Researcher: The target is a type II toxin-antitoxin system HicB family antitoxin from Rhizobium leguminosarum.

Target sequence: MTTYAYAATFEPTSTEGGFIVTFEDVPEAITEGRDMAEAYEMAMDALGVALRAYLQIGKPRPAPVAKGVMISPAPDVVAKIAVIETFQQAGITHHDLADRLGKNENAIRKLLDPDVRTKLPLLLRGLGAMGMRLEIQLRSAEVG

Starting minibinder: ERERERRRDRFLKSALTFGRILRQIAKRNGTAESERRFNDFMDRVRRIAKHYGVDFFLLLFLIR

Folding the sequences together gives this model.
């Protein structure tokens, strides 16, 4: 079981109703928002940036072991990270994946680039070609 | 109080480490997207540094 959700901590700022958001397991993902909704959105984005940076420097992302409010990056960012991680573990070439998807190698280079936006359908096809599927869970925002 | 100080110290370490990583990625890739990510991160660091009473310009200097 593989997850891209990490525990977030929301620290109220003293004067404005805003929050600083940190992730114990991903210290690089630090952000803030002026209210809870903005803070949550900024946290999803900051986490996505941090996790993609791990890919760009060739390091595995931290294990999600801490407890807290579970946040993941946006679904397309999660799918992009998953495609790249799966490819790194699959032991196949760019050519092999290109053949499986009916694409040229330049399209695969873009697919595997953390800085390139790829639409979700192609990302899901890429995962399927490598034997993986994403499951998406809907959760309430926990109003208390 | 001690918990807030621990969070400040963790923030400082993370900001230096990740700021340098993002700057390195921006220099290596040279893309508008990588530069935007670095600048966005530094803007967040500036706001958080204000919260903890940390000198942002010193942080920026150390990150370079």

Modeller: Nothing here is measured in a lab; every structure and outcome is a computed prediction.

Researcher: If the binder carried F18K, would its predicted binding get stronger?

Modeller: No, it is predicted to weaken sharply. F18, on the binder's first helix, rests against target E28, V49, A50 and A53. With lysine, no reliable complex emerges, probably because this largely nonpolar patch suits a ring better than a charge.

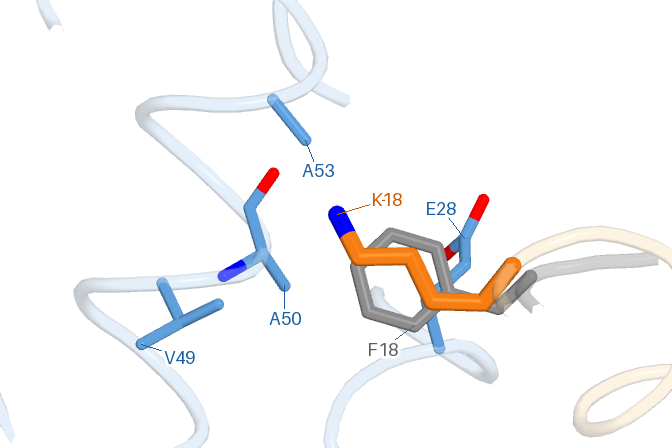
F18K beside target E28, V49, A50 and A53, with the old side chain gray, the new one orange and target residues blue. These views use one predicted model apiece and draw its polar contacts as dashes; some don't hold up in repeat predictions, and the text doesn't count them.

Researcher: Would a variant with F18N and F41Y be expected to outcompete the parent?

Modeller: No, it would plausibly lose badly, and its placement is uncertain. Asparagine is small and polar for F18's patch, while F41, on the second helix, only grazes target E28. I suspect the lost ring, but the edits aren't separated.

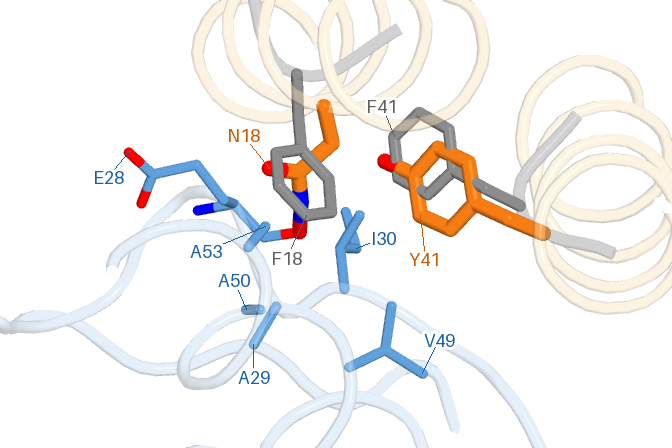
F18N and F41Y near target E28, I30, V49 and A53.

Researcher: What is your best estimate of how N29Y with R44L affects binding?

Modeller: It weakens greatly, by this estimate, with no clear binding mode. Binder N29 hydrogen-bonds to target D115. Binder R44 hydrogen-bonds to T31 on a target strand and forms a salt bridge with helical D45. Leucine can do neither, though tyrosine may also hurt.

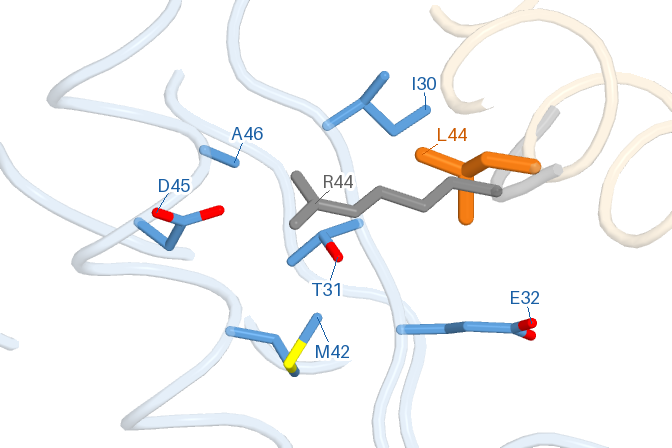
R44L among target T31, E32, M42 and D45.

Researcher: True or false: the R7F variant is predicted to bind less tightly than the parent.

Modeller: True, far less tightly in the prediction. R7, early in the first helix, lies against target E11 and pairs with its charge. Phenylalanine cannot keep that salt bridge, which may be why the binder finds no settled position.

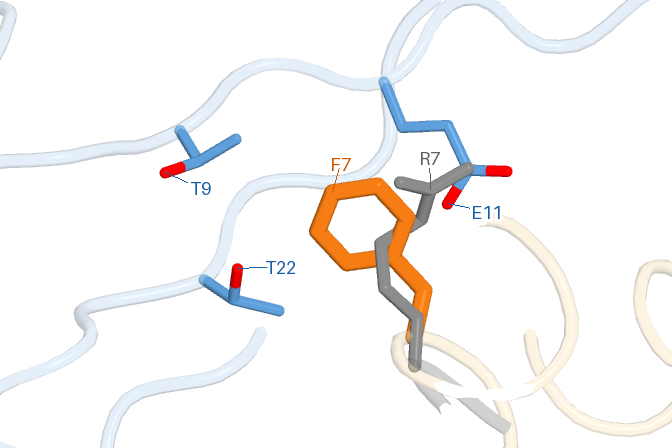
R7F beside target T9, E11 and T22.

Researcher: True or false: F11E with R37Y would cost some predicted binding.

Modeller: True, the modelled loss is large and the docking unreliable. Binder F11 touches target I30. Binder R37 touches target V49 and pairs with D115, despite sitting near positive R52. Placing an acid by I30 or removing that charge pair could be responsible.

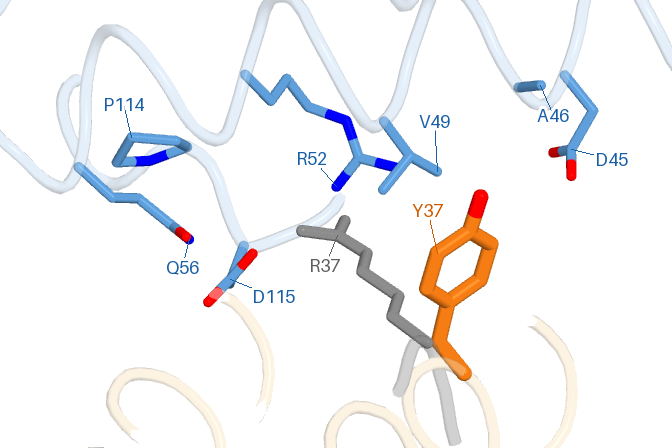
R37Y near target D45, V49, R52 and D115.

Researcher: If the binder carried F18N and R44F, would modelled binding strengthen?

Modeller: No, it is predicted to fall steeply, leaving no trustworthy complex. The pair removes F18's nonpolar packing and R44's polar links to target T31 and D45, so either loss might explain it.

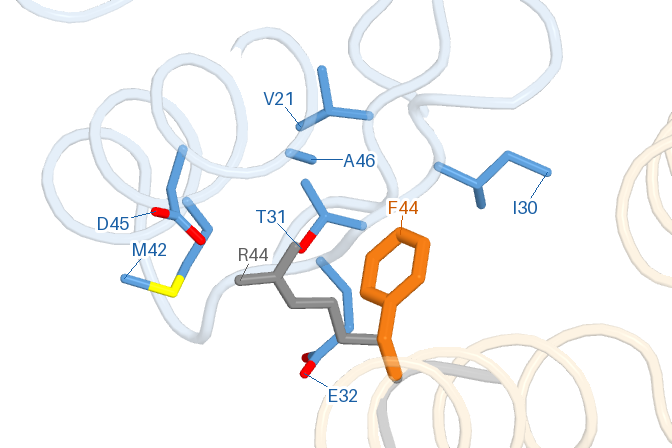
R44F near target T31, E32 and D45, with the variant overlaid on the parent's pose.

Researcher: Would R4Q with N29H be expected to outcompete the parent?

Modeller: No, plausibly it would lose. Binder R4 has no stable contact, and glutamine merely brushes target E11. Histidine at binder position 29 gives up the hydrogen bond to target D115 and just grazes Q56. That lost bond is the likelier cause, though unproven.

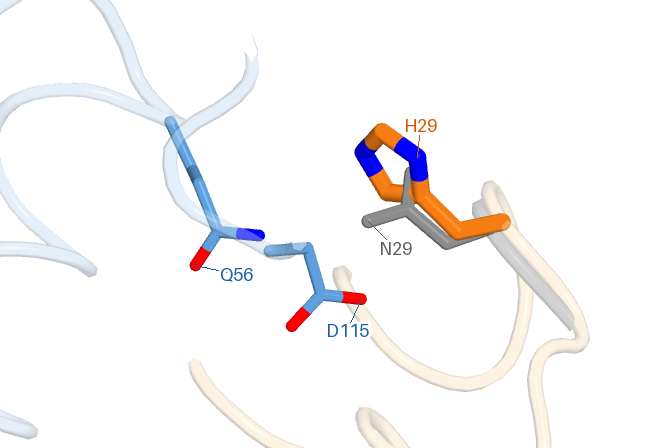
N29H beside target Q56 and D115.

Researcher: By your best estimate, does R44K strengthen, weaken or preserve binding?

Modeller: Strengthens, by this estimate, so this variant becomes the parent. Arginine reaches target T31 and D45. Lysine instead forms a salt bridge with target E32, hydrogen-bonds to its backbone, and lies against E32 and M42. Its slimmer tip seems to fit the strand better while keeping the positive charge.

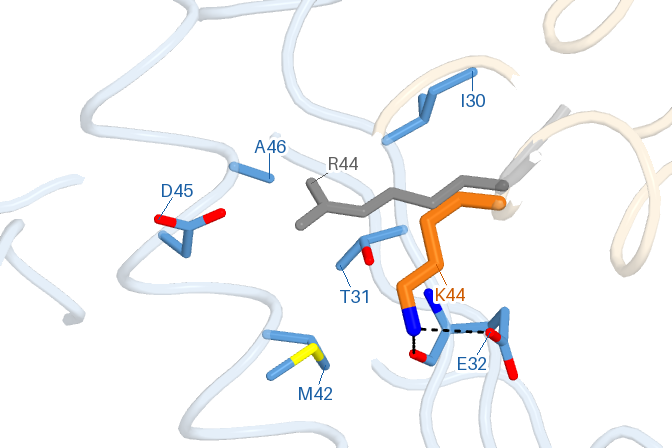
R44K among target T31, E32, M42 and D45.

Researcher: True or false: with F18M and L22F, predicted binding is weaker than the new parent's.

Modeller: True, it is predicted to be much weaker, with no dependable arrangement. Methionine replaces F18's flat ring with a flexible chain, and phenylalanine adds bulk where binder L22 lightly touches target V49. Both are nonpolar, so shape may matter at one or both sites.

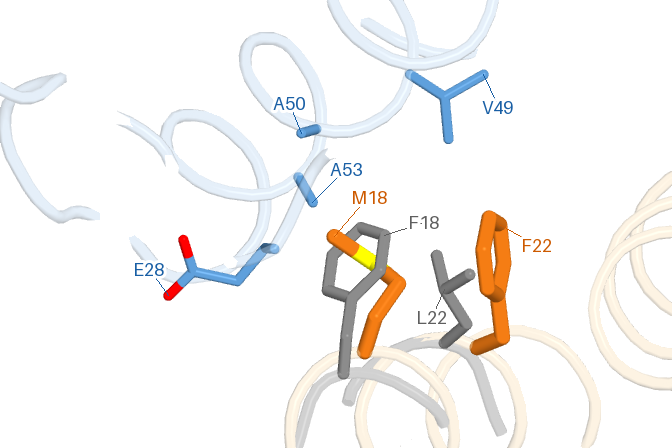
F18M and L22F facing target E28, V49, A50 and A53.

Researcher: True or false: F18D with K44L would cost predicted binding.

Modeller: True, a great deal is lost in the prediction, and the binder's position is unresolved. Aspartate would bring negative charge to the nonpolar patch beside target E28, while leucine cannot keep K44's bonds to target E32. Both could contribute.

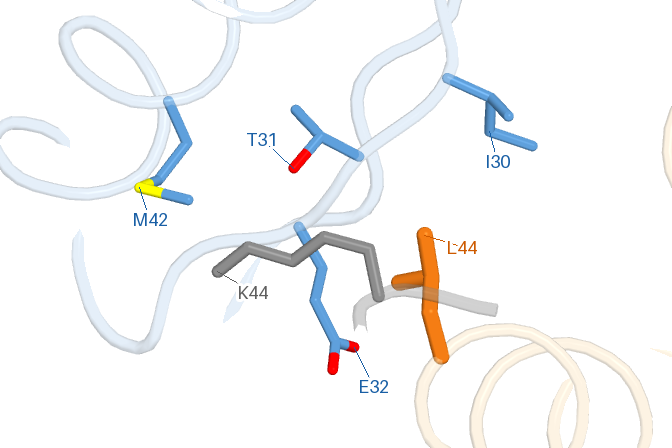
K44L near target T31, E32 and M42.

Researcher: Would F18W with N29H make predicted binding stronger?

Modeller: No, it is expected to weaken severely, with no convincing fit. Tryptophan stays aromatic but may be too large against target V49, A50 and A53. N29H also appeared in an earlier losing pair, so tryptophan cannot take all the blame.

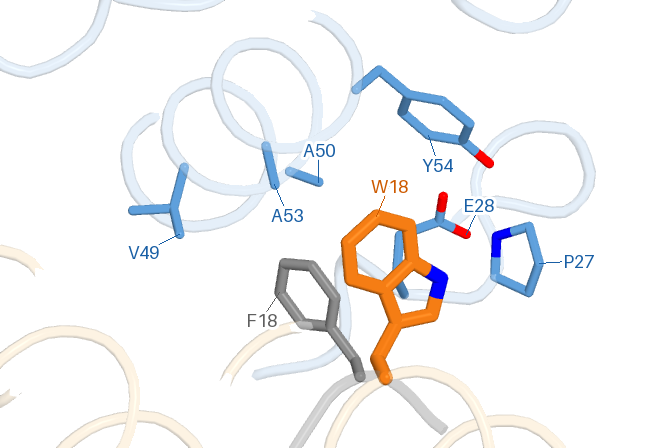
F18W against target E28, V49, A50 and A53.

Researcher: Would the N29D variant be expected to outcompete the parent?

Modeller: No, plausibly it would lose. The hydrogen bond to target D115 gives way to two neighbouring negative charges, which probably repel. Farther off, binder K44 loses its hold on target E32 and hydrogen-bonds to T31 instead.

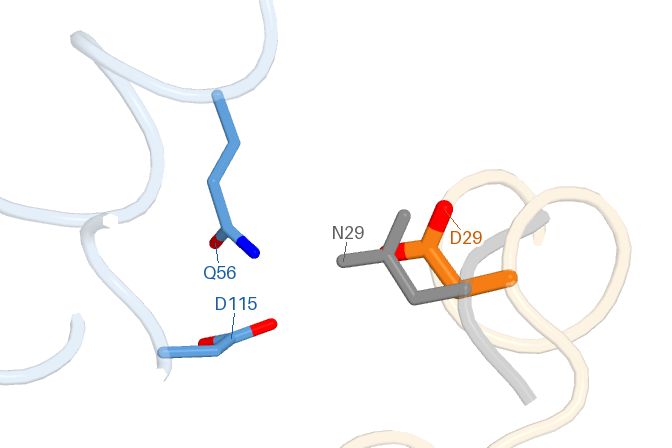
N29D beside target Q56 and D115.

Researcher: What is your estimate for N29K together with I48R?

Modeller: Binding weakens greatly, by this estimate, and no firm placement appears. Lysine could in principle pair with target D115 in place of N29's hydrogen bond. But binder I48 nestles against I20, T31 and E32 on the target's strands, where a long, charged arginine may fit poorly. Neither edit is isolated.

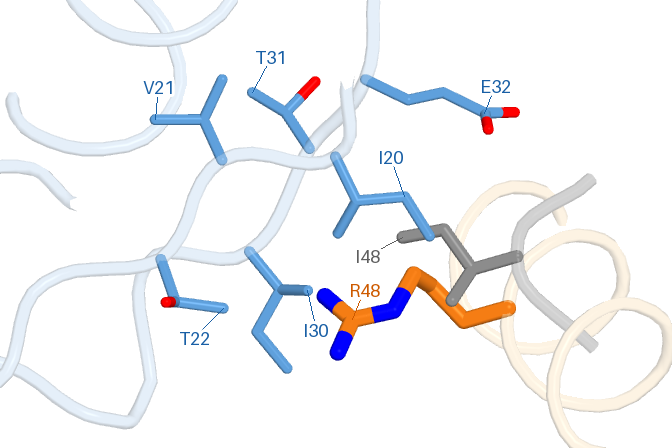
I48R over target I20, T31 and E32.

Researcher: True or false: I25V with Y52H is predicted to bind less tightly.

Modeller: True, far less tightly as modelled, and the geometry is uncertain. Binder I25 meets target A53 and Q56, while binder Y52 hydrogen-bonds to target E11 and touches I20. Both replacements are shorter, so either might fall short of its partners.

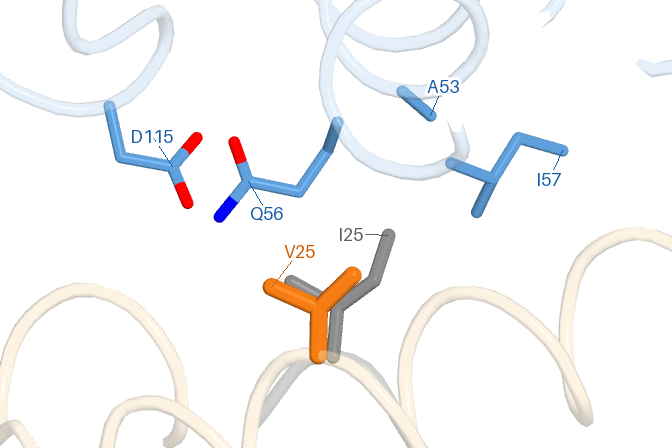
I25V near target A53, Q56 and I57.

Researcher: True or false: L22R would cost predicted binding.

Modeller: True, the computed loss is large, with no credible complex. L22 makes only glancing contact with target V49, which hardly explains so big an effect. Arginine might put charge into a nonpolar seam or disturb the binder's own packing.

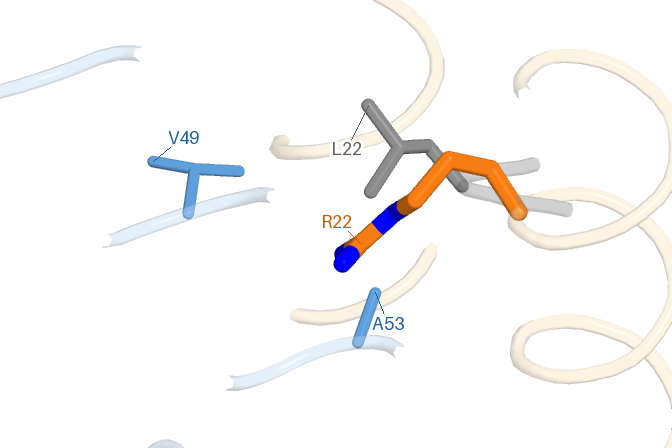
L22R beside target V49 and A53.

Researcher: With R7F and H51Q, would modelled binding get stronger?

Modeller: No, it is predicted to drop sharply, without a well-defined position. Binder R7 and H51 both bond to target E11, and H51 also rests on T13 and I20. R7F alone fares very badly on the earlier parent, so this says little about glutamine.

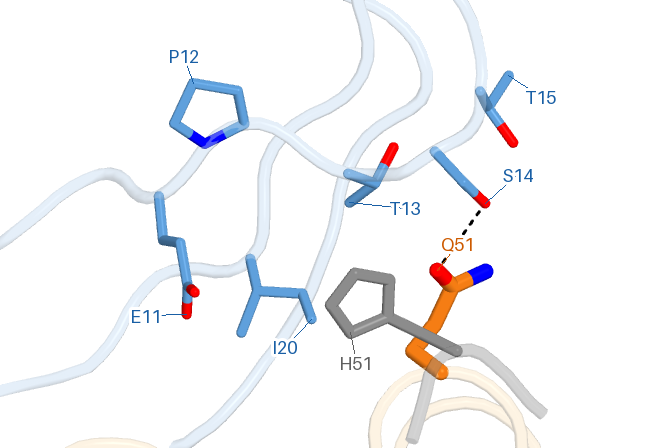
H51Q near target E11, T13 and I20.

Researcher: Would F11A with S14A be expected to outcompete the parent?

Modeller: Yes, plausibly by a wide margin, and both edits are kept. Binder A11 only skims target I30, which F11 leans on. A14 still touches I30 but loses serine's hydrogen bond to the backbone of target P27. Binder T17 and I21 now reach target E28, and F18 trades target A50 and A53 for A46. R7 stops packing against target E11 but keeps the salt bridge. Smaller, helix-friendly alanines may let the first helix settle differently, though neither can be credited alone.

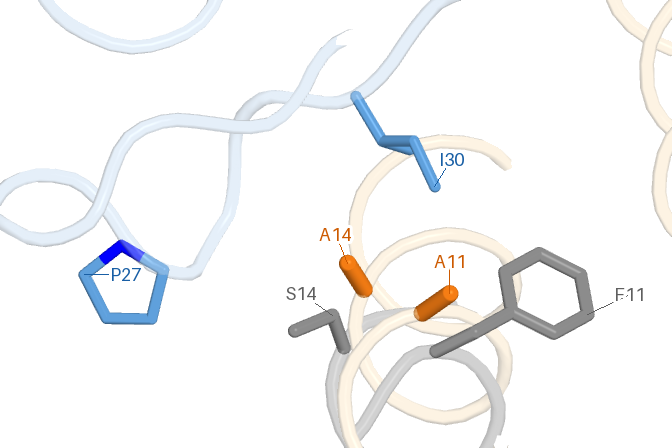
F11A and S14A beside target P27 and I30.

Researcher: Which design is best overall?

Modeller: The one combining F11A, S14A and R44K. Its modelled interface is confident, and it is predicted to bind far better than the start.

Final sequence: ERERERRRDRALKAALTFGRILRQIAKRNGTAESERRFNDFMDKVRRIAKHYGVDFFLLLFLIR

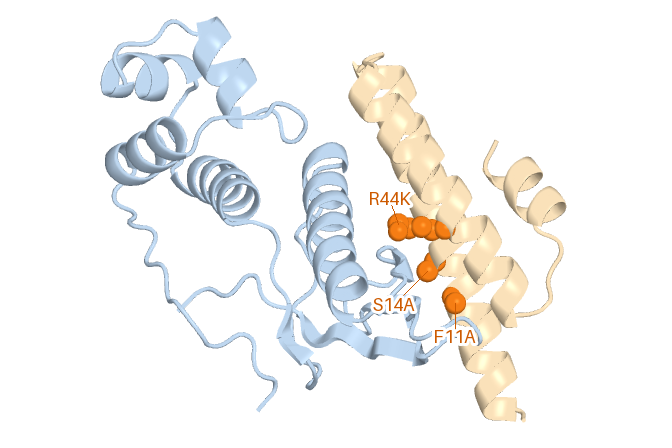
The final complex, with the target pale blue, the binder pale orange and side chains changed from the start as orange spheres.

Researcher: What does this target want from a binder?

Modeller: The predictions favor a nonpolar centre bordered by partners for the target's acids. In the final model, binder F18 covers target E28, I30, A46 and V49, with I21 on A53 and L22 on V49. Binder F41 and I48 also meet target I30, and the alanine pair at 11 and 14 is preferred nearby.

Around that centre, the predictions favor binder R7 pairing with target E11, joined by hydrogen bonds from H51 and Y52. Lysine beats arginine at binder position 44, engaging target E32 and E38, while R47 also pairs with E32. Binder R28 and R37 pair with target D115 and D45 respectively.

They disfavor positive charge at binder positions 18 and 22, negative charge at 29 near target D115, and phenylalanine at 7. Every variant replacing F18 or putting a nonpolar residue at 44 also loses, although most carry a second edit, which makes that advice less certain.